Client: My target is a PEBP-like protein from the Elliptochloris clade: MHSVDPAKEARKPTATSDYPDQLSDTTVALAAAKVIPDVVSRVTDTATLTIEYDGKPEEPTITIAGTDTYTLVMVDPDAPSPDHPKYRFFLHWLVVNIPGVDVNRGEVVTAYMGPSPPKGTHRYVFLLYKQNGRVSAKNPHSRQNFTLHQFTKEHSLGDPAAAVFFYSAPEE

The starting design is an antibody Fv, numbered sequentially along each chain: VH: QVQLVQSGAEVKKPGSSVKVSCKASGGTFSNYAIIWVRQAPGQGLEWMGRILLLYGETNYAQKFQGRVTITADKSTTTAYMELSSLRSEDTAVYYCARENIFDVYGAFDDWGQGTLVTVSS VL: DIQMTQSPSTLSASVGDRVTITCRASQSINSYLAWYQQKPGKAPKLLIYKASTLQSGVPSRFSGSGSGTEFTLTISSLQPDDFATYYCQQDYDSLDTFGQGTKLEIK

Predicted starting complex, target first:
């Protein structure tokens, strides 16, 4: 049984007088954990994405606030370990053509694989992209070394509308 | 000492299948990737596929996609490679090798002794 | 698939010579490159990984260099035990492609 501990969430920066242009707390947290720039260059914050694990061995509850068609991507940039992440990005989930808030009505391209970090503390990053039309995607040949930038370019997805991450490590 | 021991030589007819075993010892089995590489007489090394034991993920060379299946049994610390629809061109020595997935830049430092598979009518 | 091209295919040299074998990748593989030595009837033996890091127990006359698309294996002073076939192998993607090999023969 793999558990997720929210207390391991990346620390928020301490507020200072020299903050340039207002940044969202989500953007600050992503930068502090180096999800920006390790995974994406930026997040537009034009949708809301909430992820909840409730002790089940299956996929988490996804809440999307938005009215567009979405692509959801879950990746691990730290596989197999953060010291030597040679499988970056390891693809854990890919769902396209999600109508509004209902992830379960989307087309699953790559089936959900739960966090099972073999060594060290890994970031597990959910990215929500607004689609500009229907996406036709094939399940990648391998979950390892998923080329996220190539995928988003091929499907004209742009920068993610939302991103959420958490840390997970092997249980003792 | 040898840490990967392969099954013995086999002679097969065209159209049949072969399943070669690779028993590992030493280290923690699930921490490894196991690859299969073959070498036809007088030819170079040809990568066939890999299994990541911890993730259960397999990857195959395009040339072998649809004919090769790589599996593993954690309880016996043994990996298997099965090649189907054999042709005379599949006559080769088949090697297994492993790398620790946590090592920097993936190095296959342990190799089995090789298994000769001869395909002839 | 990433293509790995070695040159030369065959190299004749004498004991004491300095030899260089080149490996070229069809796209950048950063430093995810290993070199193997194989003698007839034996499994390959790892010499170098991460393009330039010498495997434990390998003589210091072996060295590797390069990054991106072009890599070299150098033997600074050839010994009788070094007559063998040498392979490069990329570990950048999930397909672990090998070069076609370079046979190093006694002149």
């Amino acid at each position: 049984m793999h558990s997720v501990d929210p207390a391991k969430e990346a620390r928020k920066p301490t507020a200072t007088s020299d903050y340039p242009d207002q940044l969202s707390d989500t953007t600050v947290a992503l930068a502090a954990a180096k999800v920006i720039p390790d995974v994406v260059s930026r997040v537009t914050d034009t949708a809301t994405l909430t992820i909840e694990y409730d002790g089940k061995p299956e996929e988490p509850t996804i809440t999307i606030a938005g009215t567009d068609t979405y692509t959801l991507v879950m990746v691990d940039p730290d596989a197999p370990s953060p010291d030597h992440p040679k499988y970056r990005f390891f693809l854990h989930w890919l769902v396209v053509n999600i109508p509004g808030v209902d992830v379960n009505r989307g087309e699953v391209v790559t089936a959900y694989m739960g966090p099972s970090p073999p060594k060290g503390t890994h970031r597990y990053v959910f990215l929500l992209y607004k689609q500009n039309g229907r996406v036709s995607a094939k399940n990648p040949h391998s979950r390892q070394n998923f080329t996220l930038h190539q995928f988003t370019k091929e499907h004209s997805l742009g920068d993610p509308a939302a991103a959420v991450f958490f840390y997970s490590a092997p249980e003792e | 000492q040898v840490q990967l021991v392969q099954s013995g030589a086999e002679v097969k007819k065209p159209g049949s299948s072969v399943k070669v075993s690779c028993k590992a010892s030493g280290g923690t089995f699930s921490n490894y990737a196991i690859i299969w590489v073959r070498q036809a007489p007088g030819q170079g090394l040809e990568w066939m596929g890999r299994i990541l034991l911890l993730y259960g993920e397999t990857n195959y060379a395009q040339k072998f996609q649809g004919r090769v299946t790589i599996t593993a049994d954690k309880s016996t610390t043994t990996a298997y490679m099965e090649l189907s629809s054999l042709r005379s061109e599949d006559t080769a020595v088949y090697y297994c090798a492993r790398e620790n997935i946590f090592d920097v830049y993936g190095a296959f430092d342990d190799w089995g002794q090789g298994t000769l598979v001869t395909v002839s009518s | 698939d990433i293509q790995m091209t070695q040159s030369p295919s065959t190299l004749s040299a004498s004991v004491g010579d300095r030899v260089t074998i080149t490996c070229r990748a069809s796209q950048s593989i950063n430093s995810y490159l290993a070199w193997y030595q194989q003698k007839p009837g034996k499994a390959p033996k790892l010499l170098i990984y991460k393009a330039s890091t010498l495997q434990s127990g390998v003589p210091s006359r072996f060295s590797g260099s390069g990054s991106g698309t072009e890599f070299t294996l150098t033997i600074s002073s050839l010994q009788p035990d070094d007559f063998a076939t040498y392979y490069c192998q990329q570990d950048y993607d999930s397909l672990d492609t090998f070069g076609q090999g370079t046979k190093l023969e006694i002149k």

How does it sit?

Consultant: Mostly on target loops. In heavy CDR-H2, L52, L54 and Y55 cover a patch formed by the target's Y87, F90 and P118, while R50, E57 and N59 hydrogen-bond along its S142 to Q144 stretch. In CDR-H3, E99 forms a salt bridge with target K86, and I101 and F102 rest on target P80. Every structure here is computed, and each effect on binding is a judgment from a prediction model's scoring of the interface, not a measurement.

Client: What about heavy L52Y + F102H? L52 lies against target Y87 and Q144, and F102 against P80, P118 and K119.

Consultant: This mutant is far inferior by the score, with no reliable pose. Tyrosine may crowd its site, or histidine may be too polar for the prolines, but the effects can't be separated.

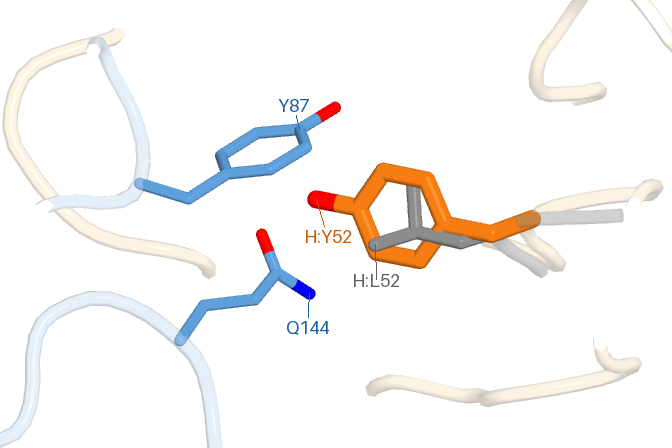
Heavy L52Y, overlaid on the earlier pose near target Y87 and Q144, with the old side chain gray, the new one orange and target residues blue. Only one of the repeated predictions is pictured each time, with dashes for its possible hydrogen bonds; the text counts only contacts that most of the models share.

Client: And heavy V104T, where the CDR-H3 valine contacts target H84?

Consultant: The score is about level, so the starting design remains the incumbent. Threonine keeps the contact and adds a hydrogen bond to H84. Light D91 gains a salt bridge to target K86 while heavy E57 loses its own to R143, so the changes may cancel.

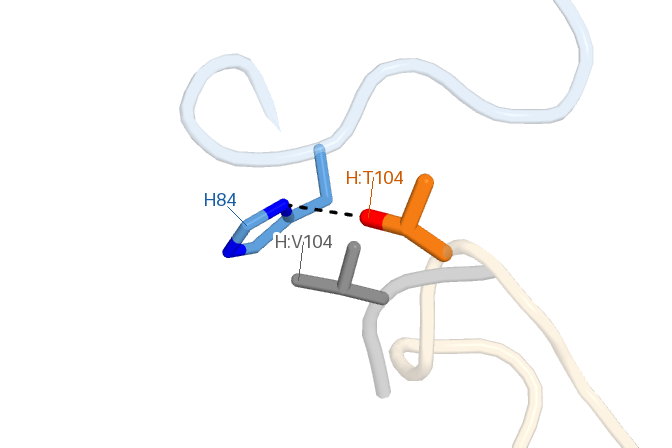
Heavy V104T beside target H84.

Client: Take heavy L52A + Y55W. L52 meets target Y87 and Q144; Y55 meets Y87, F90 and P118.

Consultant: By the model, it is about as likely to bind, and neither mutation is kept. Alanine retains only Y87, while tryptophan holds the tyrosine's partners and reaches P80. The larger ring may compensate for the smaller neighbor.

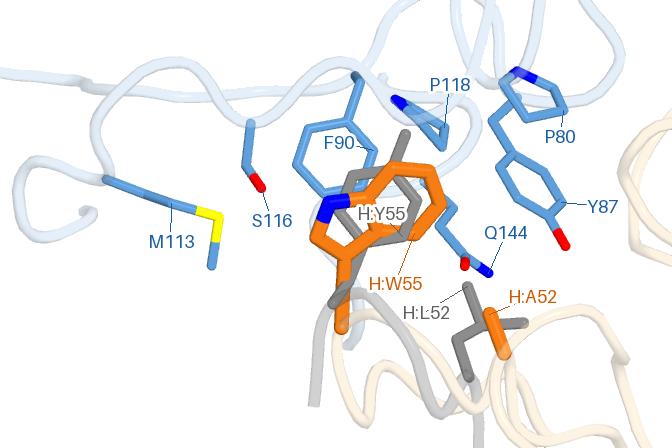
Heavy L52A + Y55W among target P80, Y87, F90, M113, S116, P118 and Q144.

Client: What of light D93I? That CDR-L3 aspartate only grazes target N145.

Consultant: It is superior by the score and becomes the incumbent. Isoleucine also just grazes N145, and heavy R50 and N59 lose hydrogen bonds to target Q144 and S142, respectively. The contacts don't explain the gain.

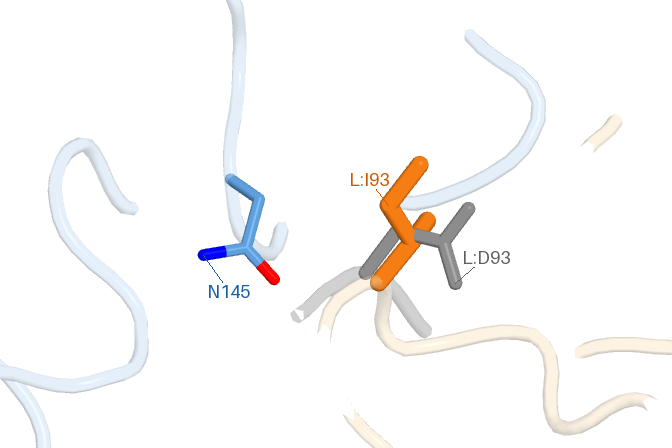
Light D93I near target N145.

Client: Suppose we add heavy F102M + light Y92L. F102 sits on target P80, P118 and K119, while Y92, in CDR-L3, brushes N145.

Consultant: The model finds this much less likely to bind and can't place it with confidence. Suspicion falls on losing the better-engaged F102, though this pair alone can't establish that.

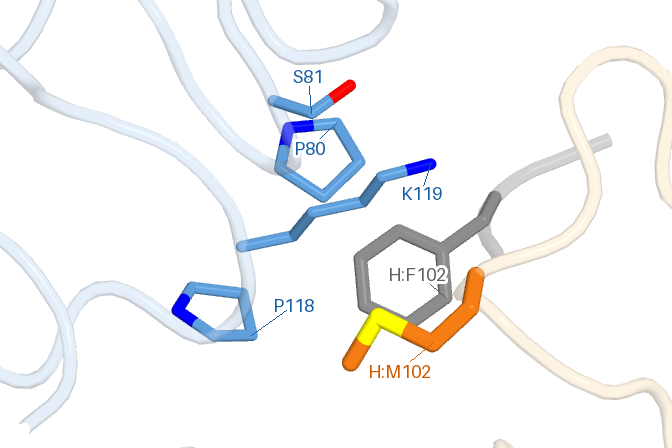
Heavy F102M with target P80, S81, P118 and K119.

Client: And heavy F102M by itself, replacing that same ring on the prolines and lysine?

Consultant: Far inferior by the score, again without a dependable pose. On this incumbent, the heavy mutation is enough to do the damage. A flat ring often seats well on proline, and flexible methionine may not replace it in this arrangement.

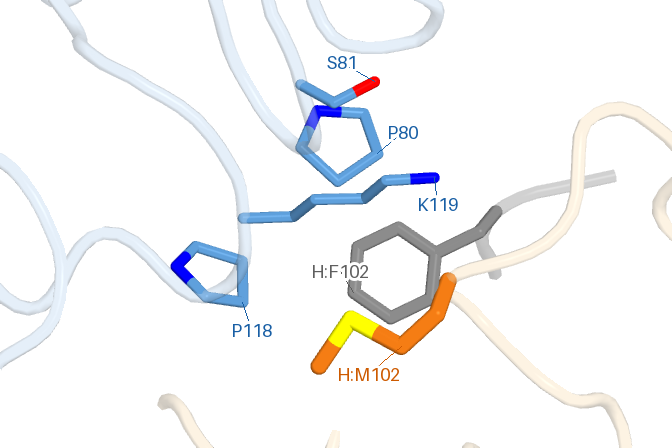
Heavy F102M near target P80, S81, P118 and K119.

Client: How about heavy G106T + light Y92M? G106, in CDR-H3, skims target K86, and Y92 skims N145.

Consultant: The score hardly moves, and the incumbent stays. Both replacements remain just as marginal, which probably explains the tolerance.

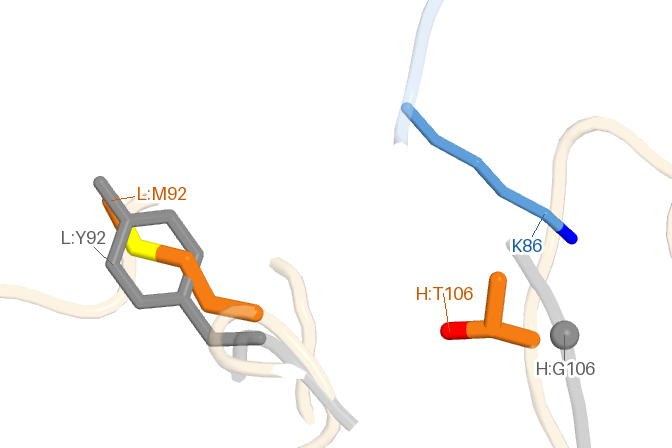
Heavy G106T + light Y92M, with target K86.

Client: What does heavy E57D do? The glutamate lies against target R143, forming a salt bridge and a hydrogen bond to its backbone.

Consultant: It makes the design more likely to bind, by the model, so it joins light D93I in the incumbent. Aspartate keeps the backbone bond and adds hydrogen bonds to target S142 and Q144. Heavy R50 and N59 recover their lost bonds, and framework residue Q65 reaches target H141. The shorter acid seems to let this polar loop settle closer.

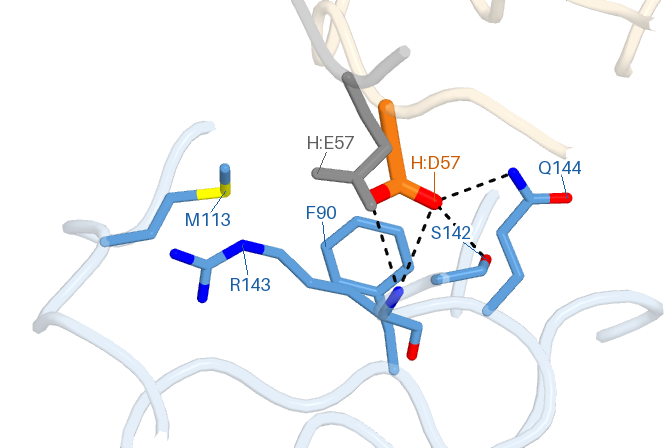
Heavy E57D with target F90, M113, S142, R143 and Q144.

Client: Consider heavy L54I + F102M. L54 touches target P118, and F102 still covers P80, P118 and K119.

Consultant: This mutant is superior by the score, and both mutations carry forward. The pose shifts. I54 stays on P118, while M102 lies against K119 and hydrogen-bonds to it through the backbone. Heavy L52 reaches target F90 and R50 meets Y87, although N59 loses its hydrogen bonds.

Methionine may suit the shifted pose better than the earlier one. Both L54I and E57D are new since F102M was tested alone, so no single mutation can take the credit.

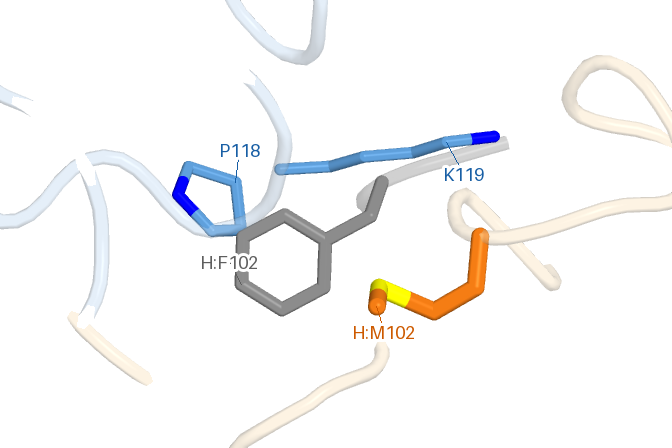
Heavy F102M near target P118 and K119, with the old binder overlaid on the new pose.

Client: Then heavy L52S? The leucine now nestles against target Y87, F90 and Q144.

Consultant: By the score it is inferior, and leucine stays. Serine scarcely reaches Y87 and Q144, and heavy Y55 loses its hold on target H92 and S116. A small polar group probably leaves this aromatic patch underfilled. Alanine was tolerated earlier, but with tryptophan nearby and before the pose shifted.

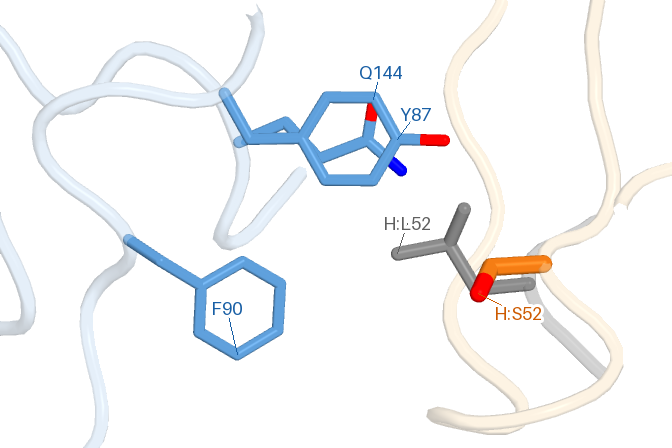
Heavy L52S facing target Y87, F90 and Q144.

Client: What about heavy D103Q + light D91Y? D103, in CDR-H3, has no consistent target contact now. D91, in CDR-L3, touches target H84 and K86, with a backbone hydrogen bond to H84.

Consultant: Binding is much less likely, by the model, and no trustworthy pose emerges. A bulky ring replacing an acid beside K86 is a plausible cause, though D103Q could matter through loop shape.

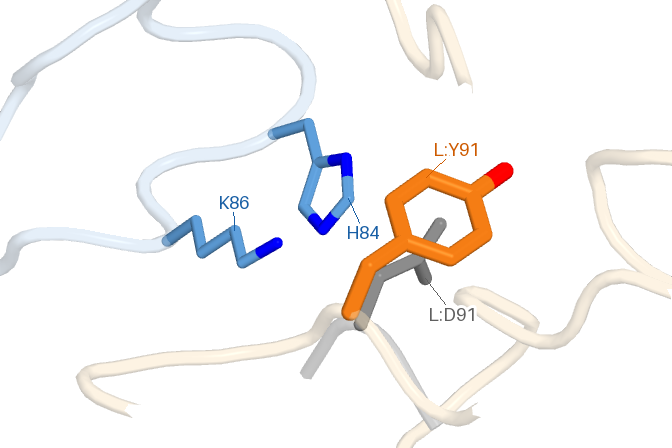
Light D91Y, overlaid on the earlier pose near target H84 and K86.

Client: And light S94T? This CDR-L3 serine bonds backbone to backbone with target K86, contacts Y87 and Q144, and hydrogen-bonds to N145.

Consultant: One added methyl leaves it far inferior by the score. Threonine still touches K86 and Y87 and bonds to N145, but loses Q144 and the backbone bonds. Heavy Y105 and G106 also lose backbone bonds to target H84 and K86. The site is probably too tight for branching.

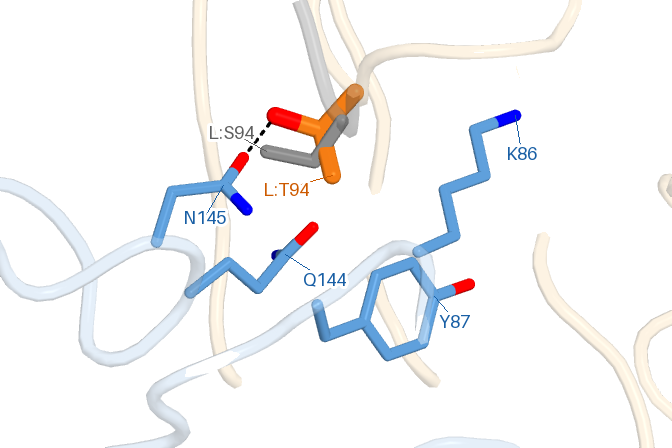
Light S94T among target K86, Y87, Q144 and N145.

Client: How does heavy D57K + Y105F fare? D57 hydrogen-bonds along target S142 to Q144 and now has a salt bridge to R143. Y105, in CDR-H3, lies on H84 with a backbone bond.

Consultant: The model rates it much less likely to bind and offers no convincing pose. Lysine would put positive charge beside R143, whereas phenylalanine keeps the ring and backbone. That points toward D57K without isolating it.

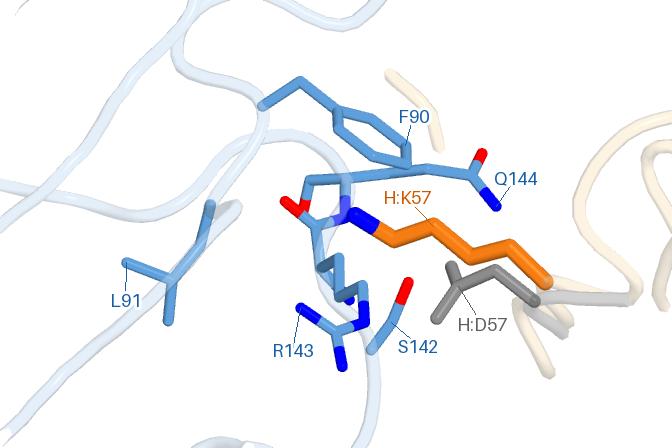
Heavy D57K, overlaid on the earlier pose near target F90, L91, S142, R143 and Q144.

Client: And heavy I54G + Y55N? I54 rests on target P118. Y55 contacts F90, H92, M113 and S116, and bonds to the S116 backbone.

Consultant: Far inferior by the score, with its placement uncertain. Together the mutations strip much of CDR-H2's nonpolar surface, probably leaving that patch uncovered.

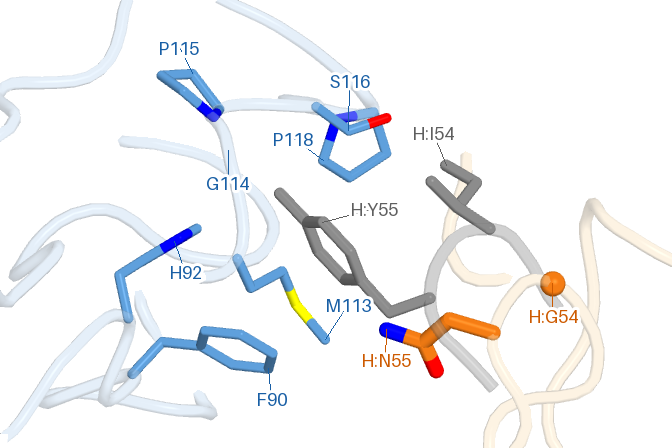
Heavy I54G + Y55N with target F90, H92, M113, G114, P115, S116 and P118.

Client: Which design comes out best overall?

Consultant: The incumbent carrying heavy L54I + E57D + F102M and light D93I. It is far superior to the start by the score, with a confidently predicted interface: VH: QVQLVQSGAEVKKPGSSVKVSCKASGGTFSNYAIIWVRQAPGQGLEWMGRILLIYGDTNYAQKFQGRVTITADKSTTTAYMELSSLRSEDTAVYYCARENIMDVYGAFDDWGQGTLVTVSS VL: DIQMTQSPSTLSASVGDRVTITCRASQSINSYLAWYQQKPGKAPKLLIYKASTLQSGVPSRFSGSGSGTEFTLTISSLQPDDFATYYCQQDYISLDTFGQGTKLEIK

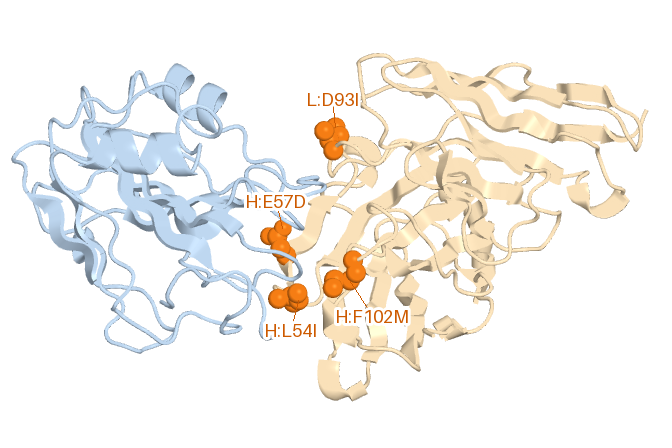
The final complex, with the target pale blue, the binder pale orange and side chains that differ from the start as orange spheres.

Client: What does this target want from a binder?

Consultant: The predictions favor nonpolar bulk over the target's Y87, F90 and P118: leucine at heavy 52, isoleucine at 54 and an aromatic at 55. They favor a short acid at heavy 57 for the target's S142 to Q144 loop. Target K86 is met by acids at heavy 99 and light 96, with backbone bonds to H84 and K86 from heavy 105 and 106 and light 91 and 94. Light 94 does best as serine. Light 93 prefers isoleucine to aspartate for unclear reasons, and methionine at heavy 102 is favored only alongside the other retained mutations.

They argue against branching at light 94 and serine at heavy 52. More tentatively, since these came in pairs, avoid positive charge at heavy 57, a ring at light 91, and shrinking heavy 54 and 55 together.